# Mutational analysis of a nanobody against a bacterial SH3 domain-containing protein

The target is a bacterial SH3 domain-containing protein: MKFIAIRQHRSEFPNPITFQKGTYLNIGEKYLGENNWDHWFFCTVEGQSGGWVPEQIIDRVDENSGYALENYTAKELEVNAGDELKVDQSLNGWMWCTRIQDGESGWVPENLLVQKLK

The starting nanobody, numbered sequentially along its chain, is: QVQLVETGGGLVQPGGSLRLSCTASGFSIKHYSMNWVRQAPGKGLEWLSGISGDGGTTYYADSVKGRFTISRDNAKNTLYLQMNSLQPDDTAVYFCAKIRYPGSISRGEVEDLGYWGQGTQVTVSS

The two are predicted to dock like this:
Amino acid sequence: MKFIAIRQHRSEFPNPITFQKGTYLNIGEKYLGENNWDHWFFCTVEGQSGGWVPEQIIDRVDENSGYALENYTAKELEVNAGDELKVDQSLNGWMWCTRIQDGESGWVPENLLVQKLK
Amino acid sequence: QVQLVETGGGLVQPGGSLRLSCTASGFSIKHYSMNWVRQAPGKGLEWLSGISGDGGTTYYADSVKGRFTISRDNAKNTLYLQMNSLQPDDTAVYFCAKIRYPGSISRGEVEDLGYWGQGTQVTVSS
């Protein structure tokens, strides 16, 4: 599906949390948000400062620990208004996008995107 | 109950300084991008500044860069805005707001903010 970014997006996270399936996760607080934005937990992994992780990829063992069900990165894709994107996945208010111009991929907030109609 | 409360506004002469505070209750600001926005009389909302959850990244609108400094004290659950060299056109209601979604601030975009304070009035009289 082709989408167009309607606003710019810039990442604040130079070192997004990144891990492979099976990685031990230290699980912290749930994101305070509305609608699709509250299905995230702040997690840490050894050697990283942490980040928000979708609930769907956490195999929770107890209140504060679990394991990754899938490979994951919180990498965000920086976009400009008018950039054309291919959306591969949608998860909890974010879309995993690939920029058509250069093939770079990352998460983009869904409210910055409009679907390109035929 | 989730609440953001701004304090520190008031009347100041041109060239003066004020420090605004925004204290959160009902949630911890620790991992959220926090922002300052203002609304001058008869005008729309203007995004001023944002700071990442760990305080490591800050952003400023051109209109306030060099004069305003955003900071946070996560232990006190409080966001700050130090405003220097105030001018009459800085007169506005100042709000703090939490980013609406996990992830980075879309710089300059008030639509990416949720959970707003009630605001504090800043008046710079010439």

All structures and effects on binding described here are computed predictions, not experimental observations.

## The binding loops around target Arg7, Glu12 and Tyr31

The mutant combining Ser52→Asp, Ile105→Val and Asp112→Trp ranks far lower than the starting nanobody, which remains the current lead. Originally, binder Ser52 and Ile105 lie against target Glu12, and binder Asp112 forms a salt bridge with target Arg7. The mutant cannot be placed reliably on the target. Repulsion between Asp52 and Glu12, or loss of the salt bridge, may contribute.

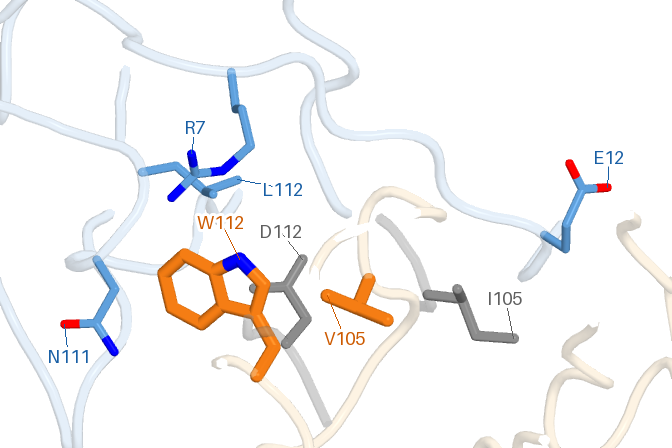
Asp112→Trp and Ile105→Val near target Arg7, Glu12 and Asn111, with old side chains gray, new ones orange and target residues blue. Dashes in these pictures mark polar contacts in a single prediction; the text counts only contacts that most of the models share.

With Tyr32→His, Asp54→Tyr and Ile99→Asp, the nanobody ranks higher, and all three mutations enter the current lead. Binder His32 and Asp99 preserve their predecessors' contacts. Whereas Asp54 has no stable partner, Tyr54 rests against target Phe13, Pro14 and Ser49 and hydrogen-bonds to Ser49 and, through its backbone, Glu12. Covering this patch plausibly helps, although no mutation is isolated.

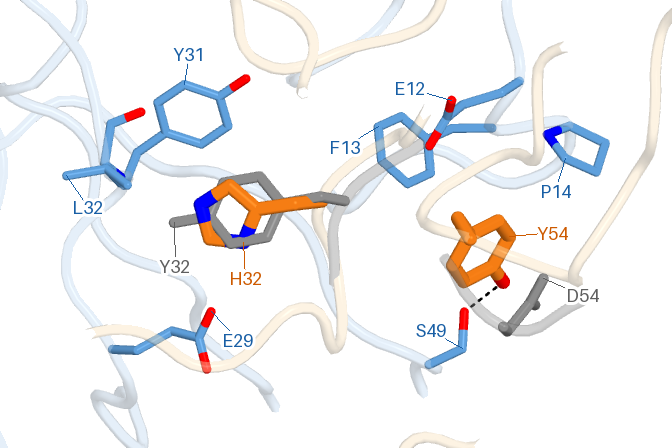
Tyr32→His and Asp54→Tyr with target Phe13, Pro14, Tyr31, Leu32 and Ser49.

Arg100→Lys, Gly103→Ala and Tyr115→Ala together rank lower than the current lead and are not kept. Binder Lys100, like the arginine, only grazes the target, and Ala103 gains contact with target Trp94. However, Ala115 loses the tyrosine's packing against target Leu32, and binder Tyr54 parts from target Ser49. These losses may outweigh the gains, which include a salt bridge from binder Glu111 to target Arg7.

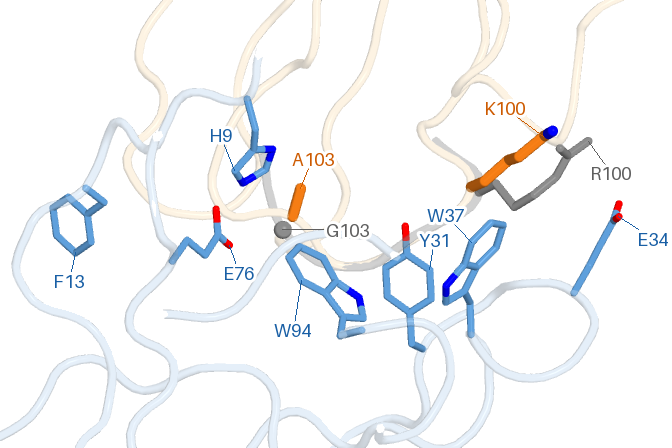
Arg100→Lys and Gly103→Ala with target Tyr31, Trp37, Glu76 and Trp94.

## CDR3 and the surface from target Arg10 to Trp94

Combining Tyr54→Leu, Pro102→Trp and Ser104→Lys gives a lower-ranking mutant. Binder Leu54 meets target Phe13 and Phe42, and Trp102 extends the proline's aromatic contacts to target Phe13 and Trp94. Lys104, however, loses the serine's hydrogen bond to the backbone of target Glu12 and brings a positive charge near target Arg7, a possible penalty despite the broader packing.

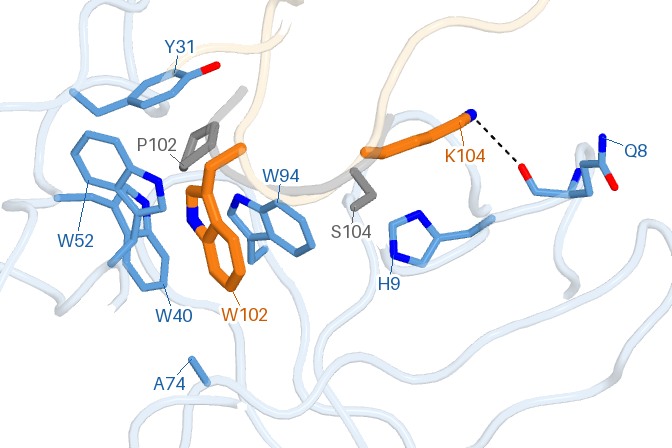
Pro102→Trp and Ser104→Lys with target His9, Tyr31, Trp40, Trp52 and Trp94.

On its own, Arg107→Tyr ranks lower, leaving the current lead unchanged. The binder's arginine only brushes target Arg10, whereas the tyrosine lies against it and makes a backbone hydrogen bond to target Gln8. These added contacts do not explain the decline.

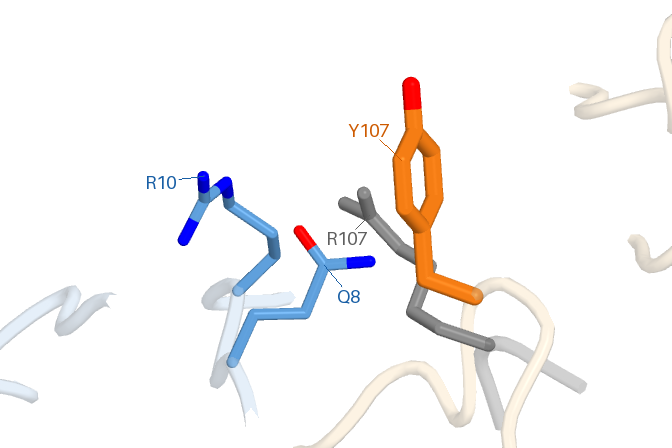
Arg107→Tyr beside target Gln8 and Arg10.

The double mutant Lys30→Val and Gly103→Trp ranks far lower. In the current lead, binder Lys30 has no lasting target contact, while Gly103 lightly touches target Glu12, Phe13, Trp52 and Glu76. The mutant yields no dependable bound structure, so it is only an inference that tryptophan is too bulky for the space around the glycine.

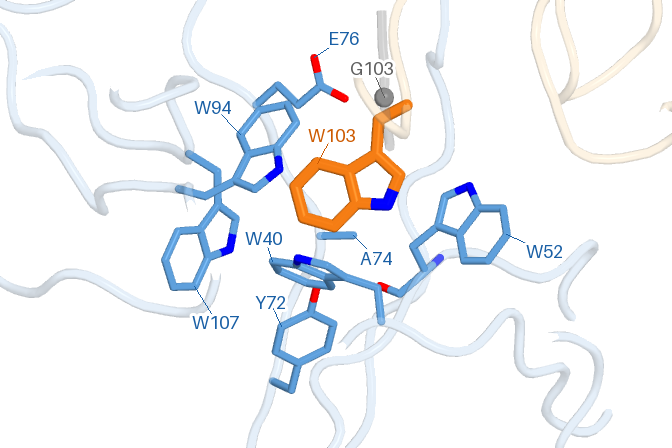
Gly103→Trp among target Trp40, Trp52, Glu76 and Trp94.

When Ser33→Lys, Tyr101→Ala and Gly103→Asn are introduced together, the nanobody ranks far lower. Binder Lys33 replaces a hydrogen bond to target Glu12 with a salt bridge, and Asn103 hydrogen-bonds to target Glu76. Ala101 keeps its backbone bond to target Tyr31 but no longer reaches target Trp94, Pro109 or Asn111. Removal of the broad aromatic ring is a likely, though unisolated, cause.

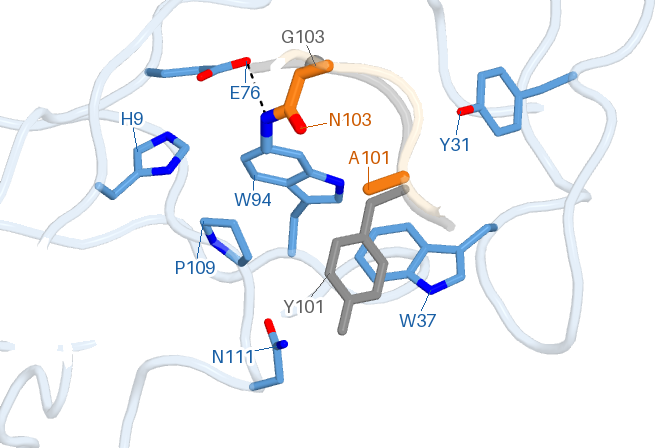
Tyr101→Ala and Gly103→Asn with target Trp37, Glu76, Trp94, Pro109 and Asn111.

## CDR2 beside target Glu12 and Phe13

Gly53→Ser ranks about level with the current lead and is not adopted. The serine retains the backbone hydrogen bond to target Glu12 and adds another through its hydroxyl. Elsewhere, binder His32 and Tyr54 lose hydrogen bonds to target Leu32 and Ser49, respectively, so gains and losses may cancel.

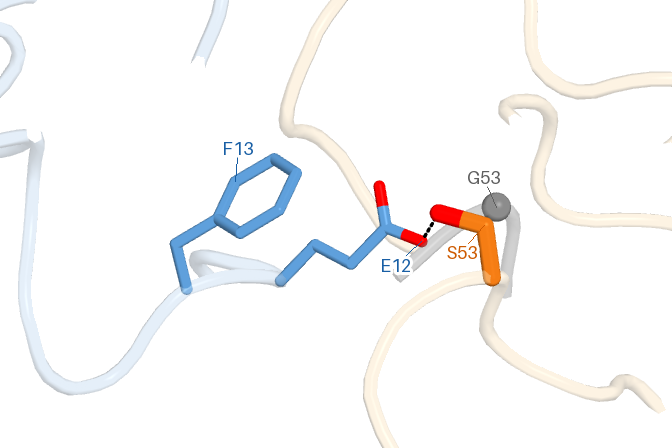
Gly53→Ser next to target Glu12 and Phe13.

Pairing Gly53→Lys with Ser104→His lowers the rank. Binder Lys53 lies along target Glu12 and Phe13 without the glycine's backbone hydrogen bond, while His104 engages target His9 but gives up the serine's contacts with target Ser11 and Glu12. Poorer hydrogen bonding around Glu12 may be responsible, along with the separation of binder His32 from target Leu32.

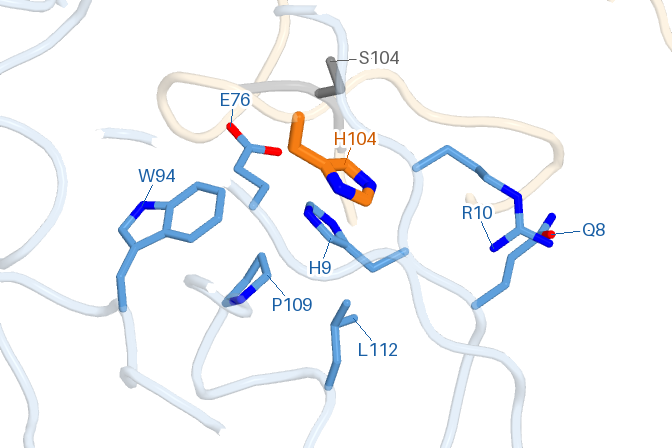
Ser104→His with target Gln8, His9, Arg10 and Glu76.

The single mutant Tyr54→Ile ranks higher and becomes the current lead. Isoleucine keeps the contact with target Phe13 and adds Phe42, relinquishing the tyrosine's contacts with target Glu12, Pro14 and Ser49. A branched hydrocarbon against these phenylalanines apparently suits the site better than the tyrosine and its hydrogen bonds. Leucine reaches the same pair in an earlier, lower-ranking mutant, where accompanying mutations obscure its effect.

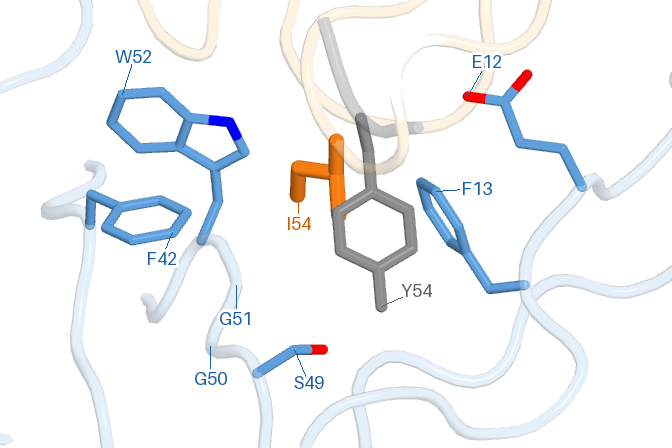
Tyr54→Ile with target Glu12, Phe13, Phe42 and Ser49.

## Target Arg7 and the hydrophobic contacts of CDR1 and CDR2

Glu109→Val leaves the rank essentially unchanged, and the current lead keeps its glutamate. Valine still lies against target Arg7 but cannot form the salt bridge. That charge pair therefore seems dispensable, perhaps because binder Asp112 can also pair with Arg7.

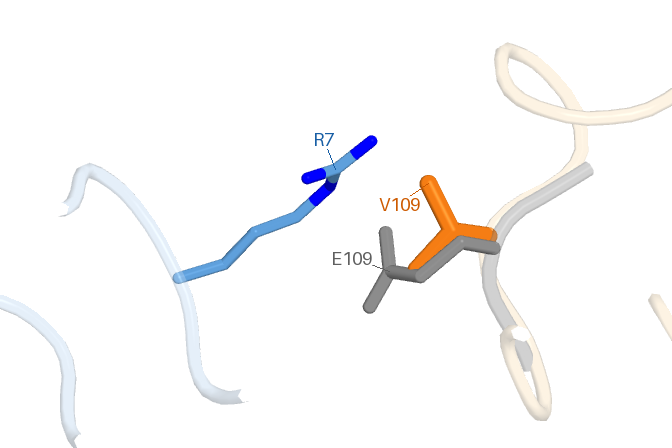
Glu109→Val beside target Arg7.

A mutant carrying Phe27→Met, Ile54→Val and Thr57→Ala ranks far lower. Binder Met27 still meets target Leu32, Val54 still meets target Phe13 and Phe42, and position 57 has no persistent contact in either form. The mutated sites thus explain little. Indirect effects may matter, since binder His31 loses its backbone hydrogen bond to target Trp52, and binder Ser104 its bonds to target Glu76.

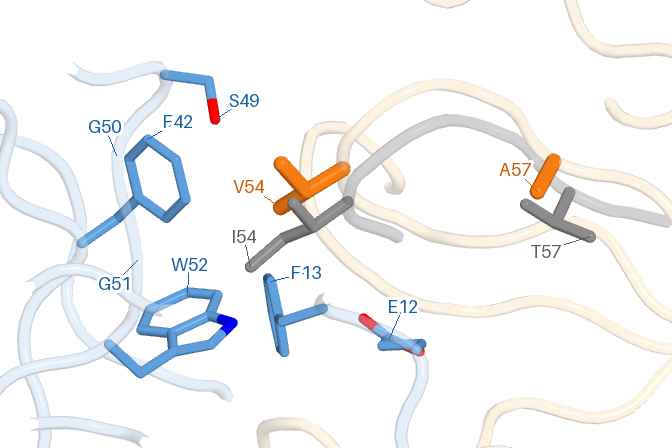
Ile54→Val and Thr57→Ala with target Phe13, Phe42 and Trp52.

## CDR3 along target Arg7 to Glu12 and at Tyr31

Together, Pro102→Ala, Ser104→Glu and Arg107→Lys rank lower than the current lead. Binder Ala102 retains the proline's aromatic partners, and Lys107 stays against target Arg10. Glu104 loses the serine's side-chain hydrogen bonds to target Glu76 and the Glu12 backbone. A carboxylate cannot replace the hydroxyl as a donor and may be repelled in this acidic neighbourhood.

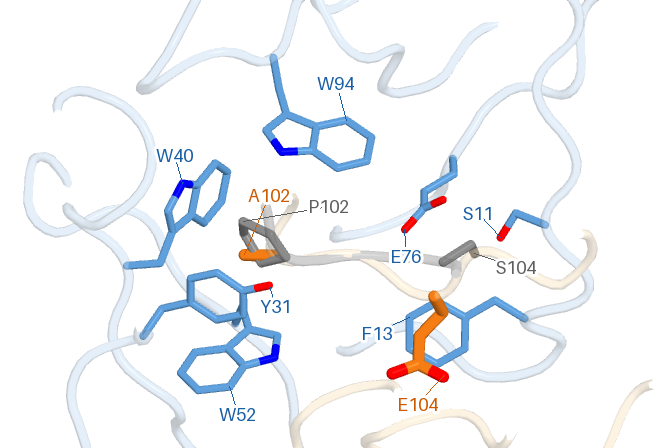
Ser104→Glu and Pro102→Ala with target Ser11, Tyr31, Trp40, Trp52 and Glu76.

With Ser106→Thr and Arg107→Tyr, the mutant ranks higher and takes over as the current lead. Binder Thr106 hydrogen-bonds to target Arg7, where the serine has no stable contact. Tyr107 exchanges the arginine's contact with target Arg10 for packing and a hydrogen bond at target Glu12, and binder Asp99 gains side-chain contacts with target Tyr31. Because Arg107→Tyr alone ranks lower in an earlier background, any benefit of the tyrosine probably depends on Thr106, Ile54 or both.

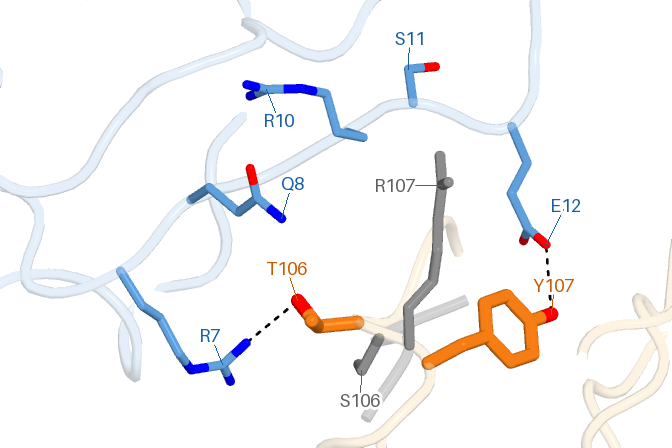
Arg107→Tyr and Ser106→Thr with target Arg7, Arg10 and Glu12.

Ser52→Gly combined with Asp99→Phe ranks far lower, and neither is retained. Binder Gly52 lacks the serine's hydrogen bond to target Glu12, while Phe99 keeps only the backbone bond to target Tyr31. Binder Thr106 and Tyr107 also lose their hydrogen bonds. New backbone bonds elsewhere apparently fail to compensate for this polar network.

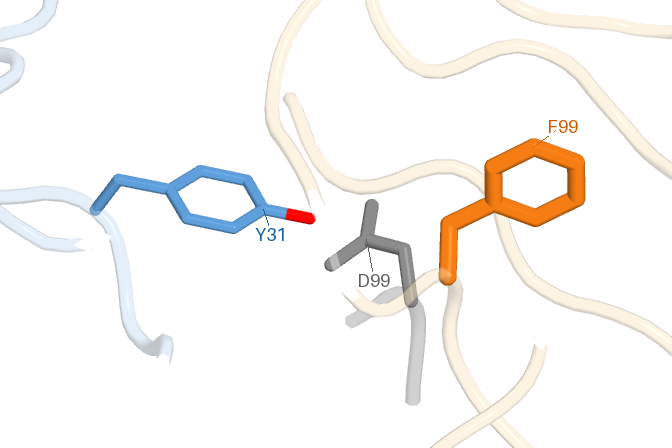
Asp99→Phe beside target Tyr31.

## The resulting interface

The best design carries Tyr32→His, Asp54→Ile (by way of tyrosine), Ile99→Asp, Ser106→Thr and Arg107→Tyr. It ranks far higher than the starting nanobody, and its interface is predicted with confidence.

Its sequence is: QVQLVETGGGLVQPGGSLRLSCTASGFSIKHHSMNWVRQAPGKGLEWLSGISGIGGTTYYADSVKGRFTISRDNAKNTLYLQMNSLQPDDTAVYFCAKDRYPGSITYGEVEDLGYWGQGTQVTVSS

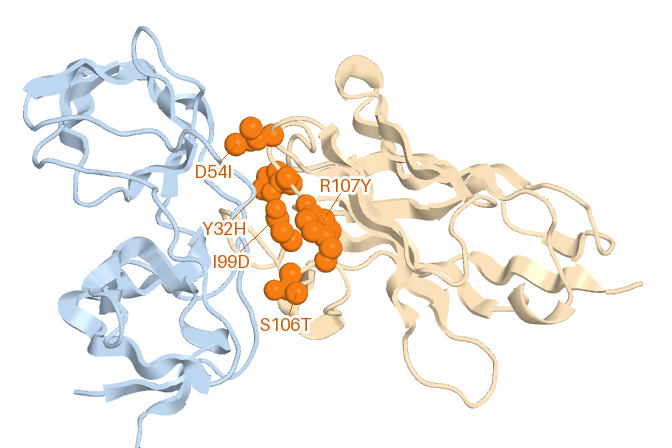
The final complex, with the target pale blue, the binder pale orange and side chains that differ from the start as orange spheres.

The predictions favor a binder that covers the target's aromatic surface with closely fitting side chains. A large ring at binder position 101 spans target Trp37, Trp94 and Pro109, while compact Pro102 sits against target Tyr31, Trp40 and Trp52. Isoleucine at 54, the only improvement isolated by a single mutation, covers target Phe13 and Phe42. Binder His31 and His32 adjoin target Trp52, and binder Val2, Phe27, Lys98 and Tyr115 gather around target Leu32.

Around this core, the predictions favor polar partners: binder Ser52, Ser104 and Tyr107 for target Glu12, with Ser104 also serving target Glu76; binder Lys98 and Asp99 for target Tyr31; and binder Thr106 and Asp112 for target Arg7. Tyr107 is favored only alongside Thr106 and Ile54, and the charge at binder position 109 appears optional.

The modelled results argue against replacing binder Ser52 or Asp112, enlarging Gly103, placing large or charged residues at 104, or trimming Tyr101 or Tyr115 to alanine, although each warning rests on combined mutations. Additional contacts alone do not ensure better predicted binding.